# Side-chain requirements for a nanobody against a stress-response A/B barrel protein

The site on this bacterial stress-response A/B barrel domain-containing protein poses a problem of mixed chemistry. Its helices and adjoining loops set acidic, basic and amide side chains among valines and prolines, so a binder must cover nonpolar surface without stranding polar groups. All structures and outcomes described here are computed, not measured.

Target sequence: MIHHLKLIHLKPGLPAQTVEEVMVESRIRILKIQDVLSLACGKKIPGKEETPHDLFLALEFENSLKRTAAFDHPLYQQFEAQVLKPNAQKIEVLEFEMDPGKDVRFS

Starting nanobody sequence: EVQLVESGGGLVQPGGSLRLSCAASGFLSSRYVSAWFRQAPGKEREGVSGISSTSGSTYYADSVKGRFTISSDNAKNTVYLQMNSLRPEDTAVYYCARVVFTDIVSLDPEEYFYWGKGTLVTVSS

Computed backbone of the complex, before any changes:
């Protein structure tokens, strides 16, 4: 399983609510892309100045073929052009391979 | 839920007027472009007019300039199309469309992500 993280630093001068607007729009648009197994979004915790990023997007894929297919999908390309490009100054991408069923989940 | 709902379509004689409304709900962003498109039977969907929520900039297709006026009431999240001097060739289903995070008005339907279901306008004697 592939875990794909986008760590996003927003452009200066955008409205304060832009973080929440980007997270909401990401959920709406990424949900429509079949090869994405899950999406999580989060914003910087107030008072944690050691990170320059304002928010993150975390996408999961079954394998690297599914990830590539998702990023080639017209809806993903539209998401990059209409949601990420207008708002992001910098995006750092980190990818990790995960072992399914070995992680601990508390409920 | 995010929705665009058109209203105000109907039957009108040539030279008449109609006002279309597009009510938007569930949108968080105050930065968006709204546009009207239309599609006549057997024809491609074409851009009619657009407006930016932030700048108020407008754009019109040449075929409707001087006859149609786009406007918005951002407090009500509603966009209007005033259609005057209507002609039989204006007969079409009219669609409201929106895209967020931009102030660039485009009449290319591929630039829009959100769409209404349309309202029919018939101009006939």
């Amino acid at each position: 399983m592939i875990h794909h993280l986008k760590l996003i630093h927003l452009k200066p001068g955008l409205p304060a609510q832009t973080v929440e607007e980007v997270m909401v729009e990401s959920r709406i648009r990424i949900l429509k892309i079949q090869d994405v197994l899950s999406l999580a979004c989060g914003k910087k915790i107030p008072g944690k100045e050691e990170t320059p990023h304002d928010l993150f997007l975390a996408l999961e894929f079954e394998n690297s073929l599914k990830r590539t297919a998702a990023f080639d999908h017209p809806l993903y390309q539209q998401f990059e052009a209409q949601v990420l490009k207008p708002n992001a100054q910098k995006i750092e991408v980190l990818e990790f391979e995960m072992d399914p069923g070995k992680d601990v989940r508390f409920s | 839920e995010v929705q665009l709902v058109e209203s105000g379509g109907g039957l009108v004689q040539p030279g008449g007027s109609l006002r279309l409304s597009c009510a938007a709900s569930g949108f968080l962003s105050s930065r968006y472009v709204s546009a009207w498109f239309r599609q006549a039977p057997g024809k491609e969907r074409e851009g009619v007019s657009g407006i930016s929520s932030t700048s108020g900039s407008t754009y019109y297709a040449d075929s409707v300039k001087g006859r149609f006026t786009i406007s918005s009431d951002n407090a009500k999240n509603t966009v209007y199309l005033q259609m005057n001097s209507l002609r039989p060739e204006d007969t079409a289903v009219y669609y409201c469309a929106r895209v967020v995070f931009t102030d660039i008005v485009s009449l290319d339907p591929e630039e829009y992500f959100y769409w209404g279901k349309g309202t029919l306008v018939t101009v006939s004697s």

Numbering is sequential along each chain and follows no antibody scheme. Every mutation is in the binder, and each variant is built on the running best, initially the starting nanobody.

(1) Serine 30 to lysine in CDR1 accompanies tyrosine 112 to serine in CDR3. Ser30 grazes target Gln17 and Glu21, and Tyr112 grazes target Gln78 and Gln82. In silico, the pair should lower affinity sharply. No reliable complex emerges, which such light original contacts do not explain.

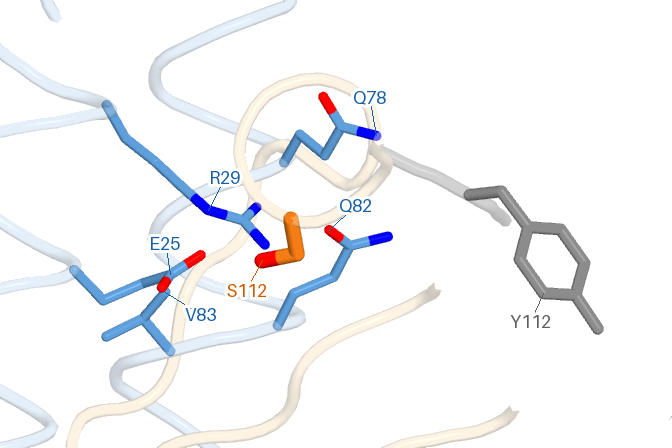
Tyrosine 112 to serine, overlaid on the earlier pose near target Gln78 and Gln82, with the old side chain gray, the new one orange and target residues blue. These views use one predicted model apiece and draw its polar contacts as dashes; some don't hold up in repeat predictions, and the text doesn't count them.

(2) Phenylalanine 27 to tyrosine alters a CDR1 residue with no stable target contact. Per the model, it probably enhances recognition, and it becomes the running best. Tyr27 lies against target Glu21 and Val24 and hydrogen-bonds to Glu21, as do binder Ser29 and the Ser30 backbone. The added hydroxyl plausibly helps seat the loop beside this carboxylate.

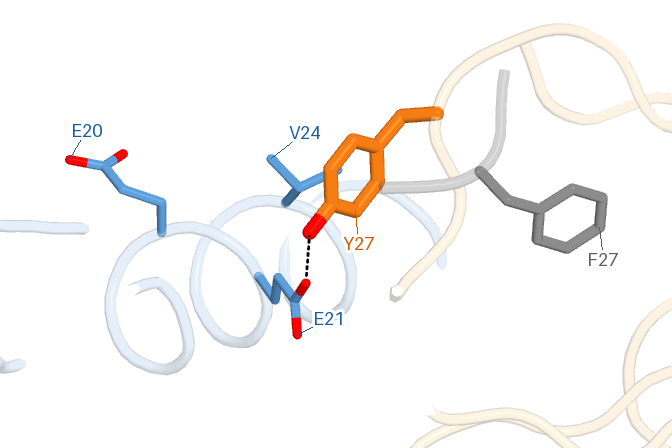
Phenylalanine 27 to tyrosine, with target Glu20, Glu21 and Val24.

(3) Tyrosine 27 to phenylalanine removes that hydroxyl, while valine 99 to threonine alters a CDR3 residue resting on target Gln82. With both installed, the binder is predicted to be inferior. Position 27 disengages, binder Ser29 loses its hydrogen bond and Thr99 only skims Gln82, although binder Leu28 regains target Val24. The reversal agrees with variant 2, leaving the threonine's share uncertain.

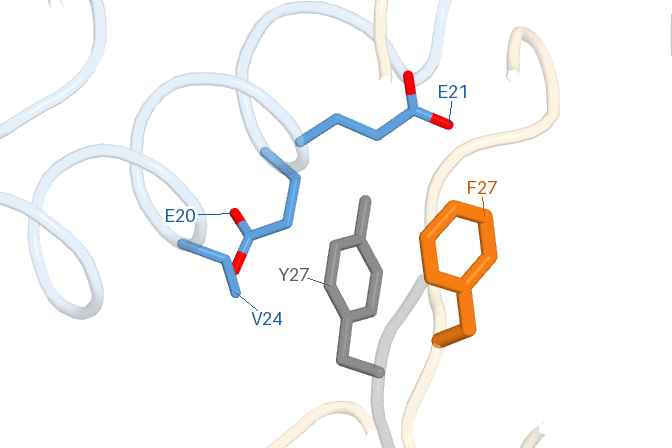
Tyrosine 27 to phenylalanine, with target Glu20, Glu21 and Val24.

(4) Arginine 31 to tyrosine is paired with phenylalanine 101 to proline. Arg31, in CDR1, contacts target Pro15 and hydrogen-bonds to Asn87; Phe101, in CDR3, nestles among target Glu21, Val22, Glu25, Val83, Pro86 and Asn87. Against the running best, predicted binding is weaker. Tyr31 covers Pro15, Gln17 and Thr18 but loses the hydrogen bond. Pro101 bonds to Asn87 through its backbone yet releases Glu25 and Pro86. New contacts, including a salt bridge from binder Glu1 to target Lys32, apparently do not compensate.

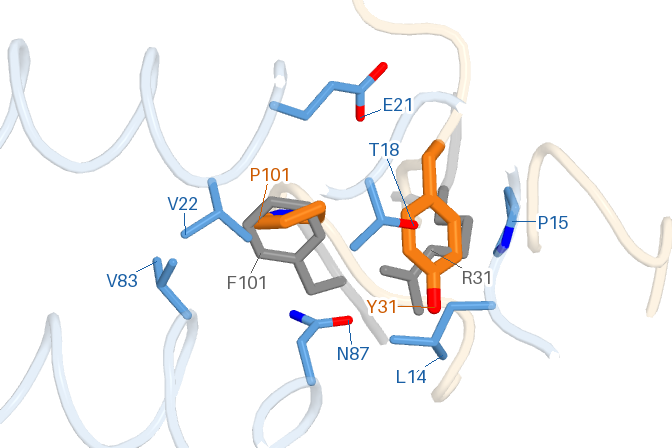
Phenylalanine 101 to proline and arginine 31 to tyrosine, with target Pro15, Thr18, Val22, Val83 and Asn87.

(5) Phenylalanine 101 to tryptophan and tyrosine 112 to tryptophan enlarge the ring in that pocket and the ring bordering target Gln78 and Gln82. For this variant, predicted affinity falls steeply. The model cannot place the binder with confidence; crowding at either position is a possible cause.

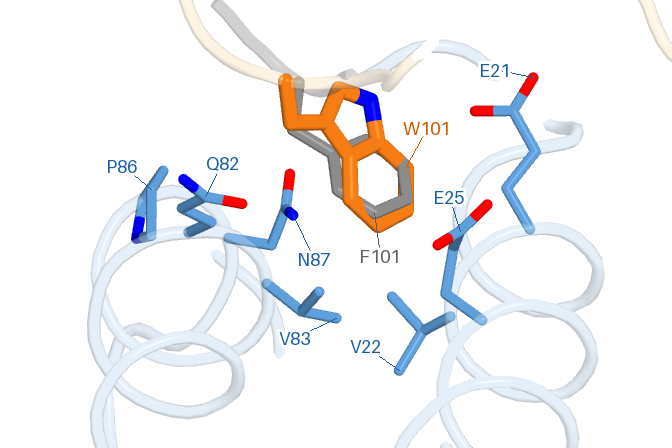
Phenylalanine 101 to tryptophan, with target Val22, Val83 and Pro86.

(6) Arginine 31 to serine shortens the side chain reaching target Pro15 and Asn87, and glutamate 110 to asparagine alters a CDR3 residue brushing target Gln78 and Gln82. Once both are made, the modelled interaction is undermined. Ser31 loses hold of the target, Asn110 stays marginal, and the binder's Tyr112 backbone bonds to Gln78. Loss of the arginine's reach is the likelier cause.

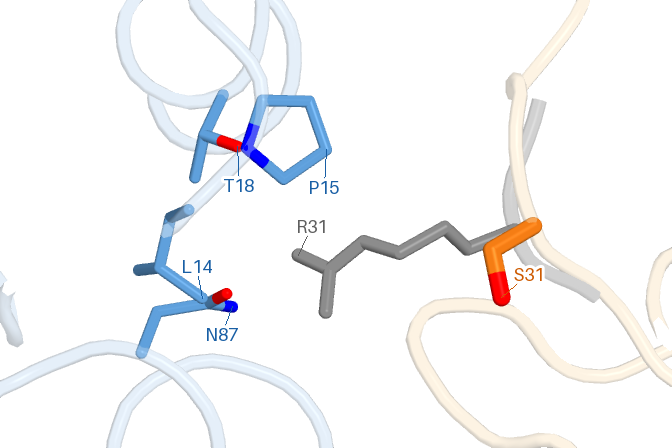
Arginine 31 to serine, with target Pro15, Thr18 and Asn87.

(7) Tyrosine 27 to serine and tyrosine 112 to arginine remove the rings beside target Glu21 and Val24 and beside Gln78 and Gln82, respectively. In silico, they should lower affinity greatly. No dependable docking remains. Tyr112 is also replaced in variants 1 and 5, suggesting that it supports CDR3, although it is never changed alone.

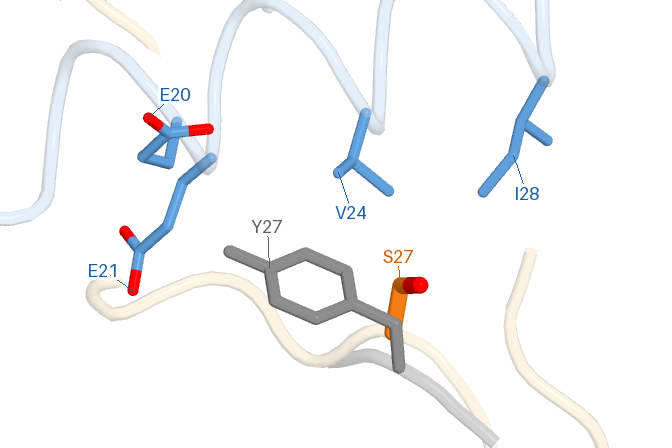
Tyrosine 27 to serine, overlaid on the earlier pose with target Glu21 and Val24.

(8) Valine 100 to histidine changes a CDR3 residue lying against target Glu25, and aspartate 108 to asparagine changes one without a persistent contact. Per the model, the pair probably improves recognition, and both are carried forward. His100 keeps the packing and adds a hydrogen bond to Glu25, while Asn108 stays uninvolved and the binder's Ser30 backbone bond lapses. A donor facing the carboxylate is a plausible explanation, but removing negative charge may also help.

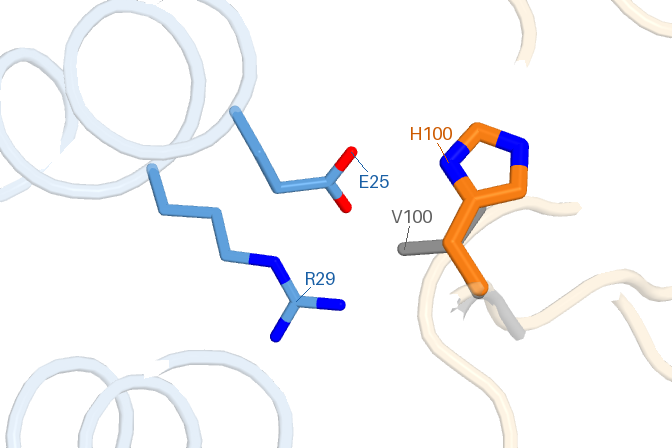
Valine 100 to histidine, with target Glu25 and Arg29.

(9) Phenylalanine 101 to histidine alters the pocket residue, and phenylalanine 113 to aspartate replaces a CDR3 ring lying along target Arg29, Lys32 and Gln78. With these installed, the binder is expected to be far inferior. Its placement becomes uncertain, perhaps because both mutations trade nonpolar surface for groups that are costly to bury.

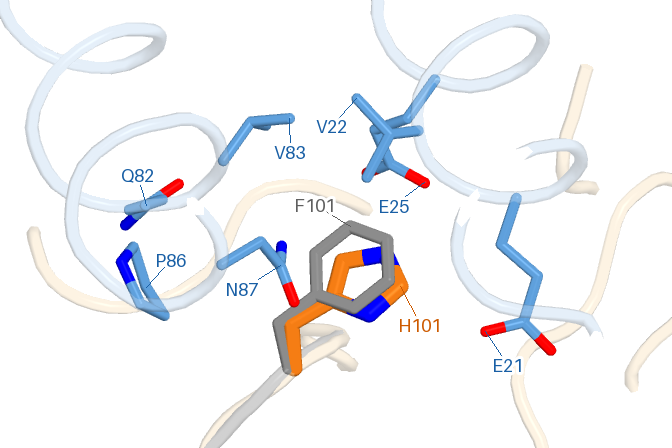
Phenylalanine 101 to histidine, overlaid on the earlier pose with target Val22, Val83 and Pro86.

(10) Tyrosine 27 to leucine replaces a ring that now rests on target Glu20, Glu21 and Val24. Compared with the running best, computed binding is weaker. Leu27 contacts target Val24 and Ile28 and abandons both glutamates, suggesting that hydrophobicity alone is insufficient here.

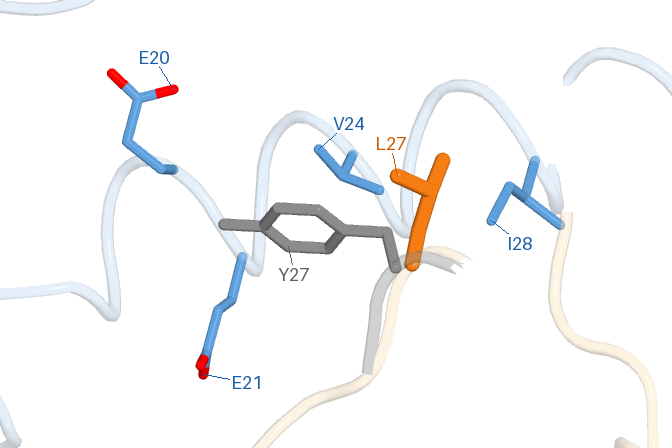
Tyrosine 27 to leucine, with target Glu20, Glu21, Val24 and Ile28.

(11) Phenylalanine 101 to leucine and phenylalanine 113 to tyrosine change the pocket residue and the ring along target Arg29, Lys32 and Gln78. For this variant, expected affinity falls. Leu101 gains a backbone bond to target Asn87 but no longer reaches Val83 or Pro86, and Tyr113 leaves Lys32. The lost packing seems to outweigh new hydrogen bonds from binder Ser30 and Glu110.

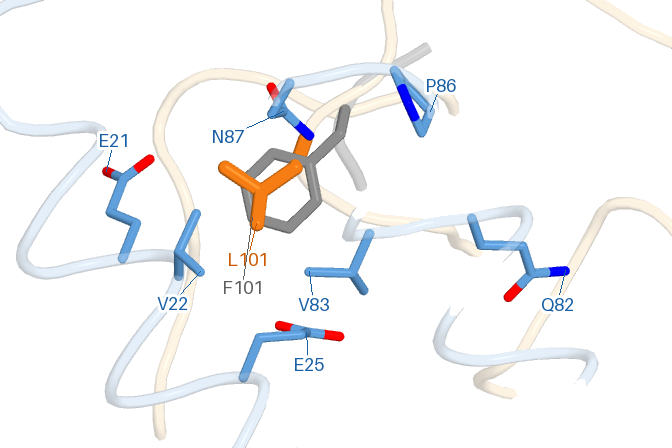
Phenylalanine 101 to leucine, with target Val22, Val83 and Pro86.

(12) Threonine 102 to isoleucine alters a CDR3 residue lacking steady contact, and glutamate 110 to asparagine returns at the fringe of target Gln78 and Gln82. Once both are made, the predicted interaction is strengthened, giving a new running best. Ile102 settles against Gln82, and the Asn110 backbone hydrogen-bonds to Gln78. Added nonpolar coverage may explain the gain, although neither mutation is isolated.

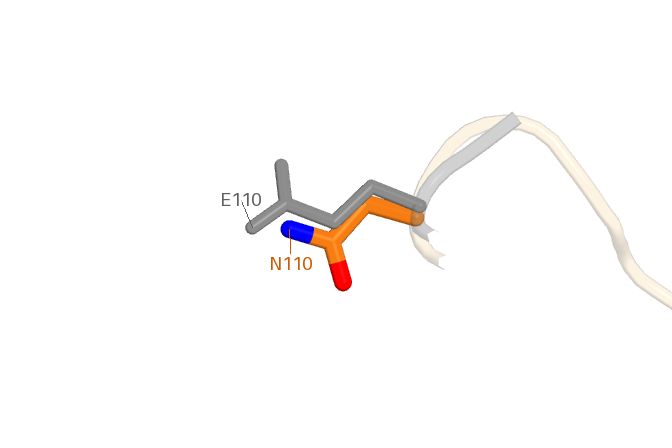
Glutamate 110 to asparagine, with no target residue near enough to be drawn.

(13) Serine 30 to lysine recurs at the edge of target Gln17 and Glu21, now with tyrosine 114 to methionine. Tyr114, in CDR3, covers target Glu25 and hydrogen-bonds to it. In silico, the pair should reduce affinity. Lys30 remains peripheral and Met114 scarcely meets Glu25, though binder Phe113 picks up target Ile28. The missing ring and donor are the probable cost.

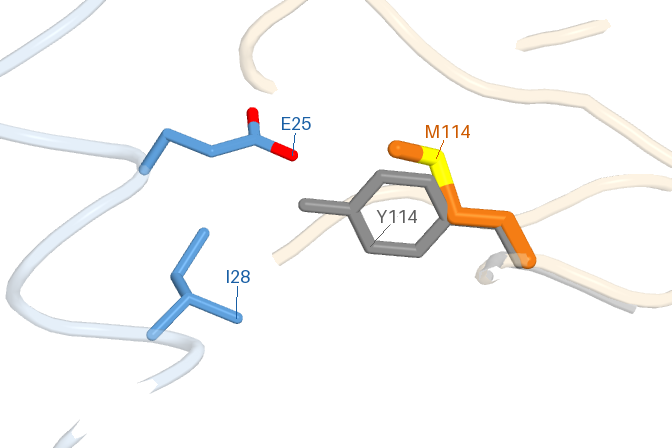
Tyrosine 114 to methionine, with target Glu25 and Ile28.

(14) Serine 30 to glutamate and arginine 31 to glutamate replace the light contact with target Gln17 and Glu21 and the hold on Pro15 and Asn87. Per the model, they probably impair recognition severely. Glu30 stays marginal, while Glu31 loses Asn87 and only brushes Pro15. Repulsion from target Glu21 may compound the loss of the arginine.

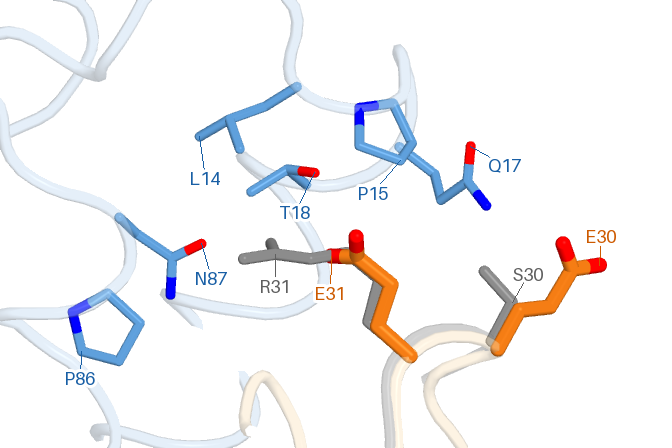
Arginine 31 to glutamate and serine 30 to glutamate, with target Pro15, Gln17 and Asn87.

(15) Phenylalanine 101 to lysine alone changes the residue enclosed by target Val22, Val83, Pro86 and their polar neighbours. With lysine installed, the binder is predicted to be much poorer. No credible complex forms. Despite the adjacent glutamates, the pocket appears to favor a nonpolar ring over a flexible cation.

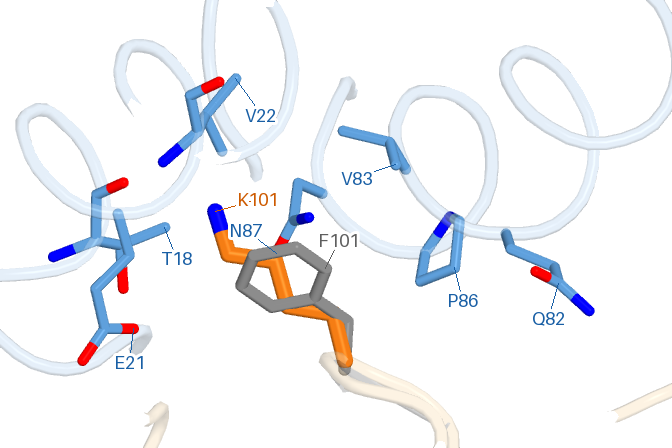
Phenylalanine 101 to lysine, overlaid on the earlier pose with target Glu21, Val22, Val83 and Pro86.

(16) Tyrosine 114 to histidine changes the ring that covers and hydrogen-bonds to target Glu25. Against the running best, modelled binding is weaker. His114 keeps the hydrogen bond but loses the packing, implying that the larger ring contributes in its own right.

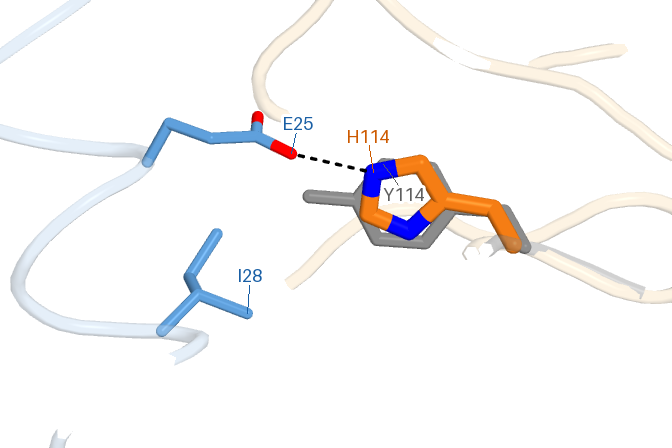
Tyrosine 114 to histidine, with target Glu25 and Ile28.

(17) Tyrosine 27 to phenylalanine, beside target Glu20, Glu21 and Val24, is combined with phenylalanine 113 to aspartate, beside Arg29 and Lys32. For this variant, predicted affinity plunges. The binder has no well-defined position. Earlier designs dock with Phe27, so suspicion falls on Asp113, shared with variant 9; these basic target residues may offer more through their aliphatic stems than their charges.

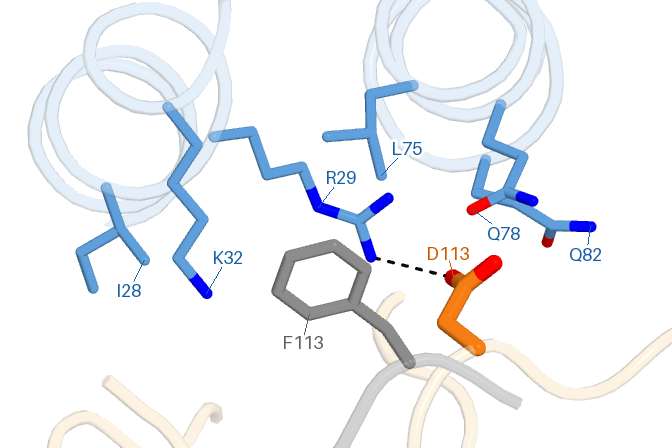
Phenylalanine 113 to aspartate, with target Ile28, Arg29 and Lys32.

(18) Asparagine 110 to tyrosine changes the residue whose backbone bonds to target Gln78, and tyrosine 114 to glutamine changes the ring on Glu25. Once both are made, the computed interaction is weakened. Tyr110 retains the backbone bond, and binder Tyr112 and Phe113 gain contacts with target Gln78 and Ile28, respectively. Gln114 hardly reaches Glu25, making it the likelier liability.

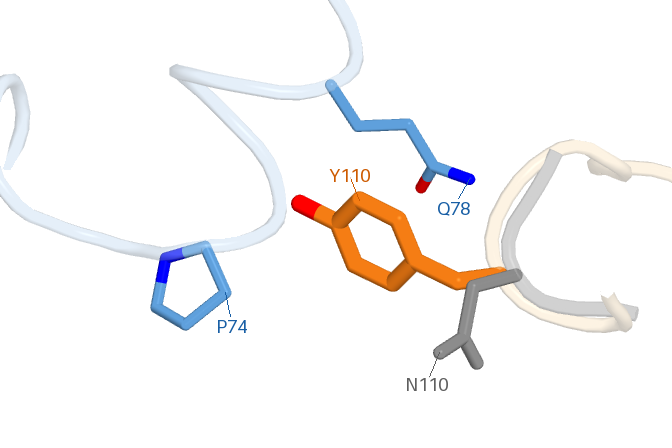
Asparagine 110 to tyrosine, with target Pro74 and Gln78.

The best design overall is variant 12, carrying Tyr27, His100, Ile102, Asn108 and Asn110. Its interface is modelled with confidence, and it is predicted to bind far better than the starting nanobody.

Final nanobody sequence: EVQLVESGGGLVQPGGSLRLSCAASGYLSSRYVSAWFRQAPGKEREGVSGISSTSGSTYYADSVKGRFTISSDNAKNTVYLQMNSLRPEDTAVYYCARVHFIDIVSLNPNEYFYWGKGTLVTVSS

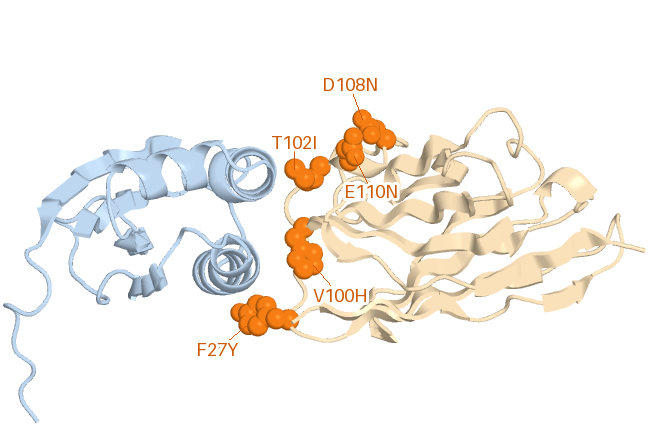
The final complex, with the target pale blue, the binder pale orange and side chains that differ from the start as orange spheres.

For this target, the predictions favor phenylalanine at binder position 101, filling the pocket at target Val22, Val83 and Pro86. They favor rings bearing hydrogen-bond donors along the acidic helix: binder Tyr27 at target Glu21, and binder His100 and Tyr114 at target Glu25. Binder Arg31 supplies a long donor for target Asn87, Phe113 a nonpolar face for target Arg29 and Lys32, and Val99 and Ile102 aliphatic cover for target Gln82. Evidence is most direct at binder positions 27, 101 and 114, since the others change only in pairs. The predictions argue against charge or a change of size at 101, losing the tyrosine at 27 or 114, acidic residues at 30 and 31 together or at 113, and, more tentatively, replacing Tyr112 despite its slight contact with the target.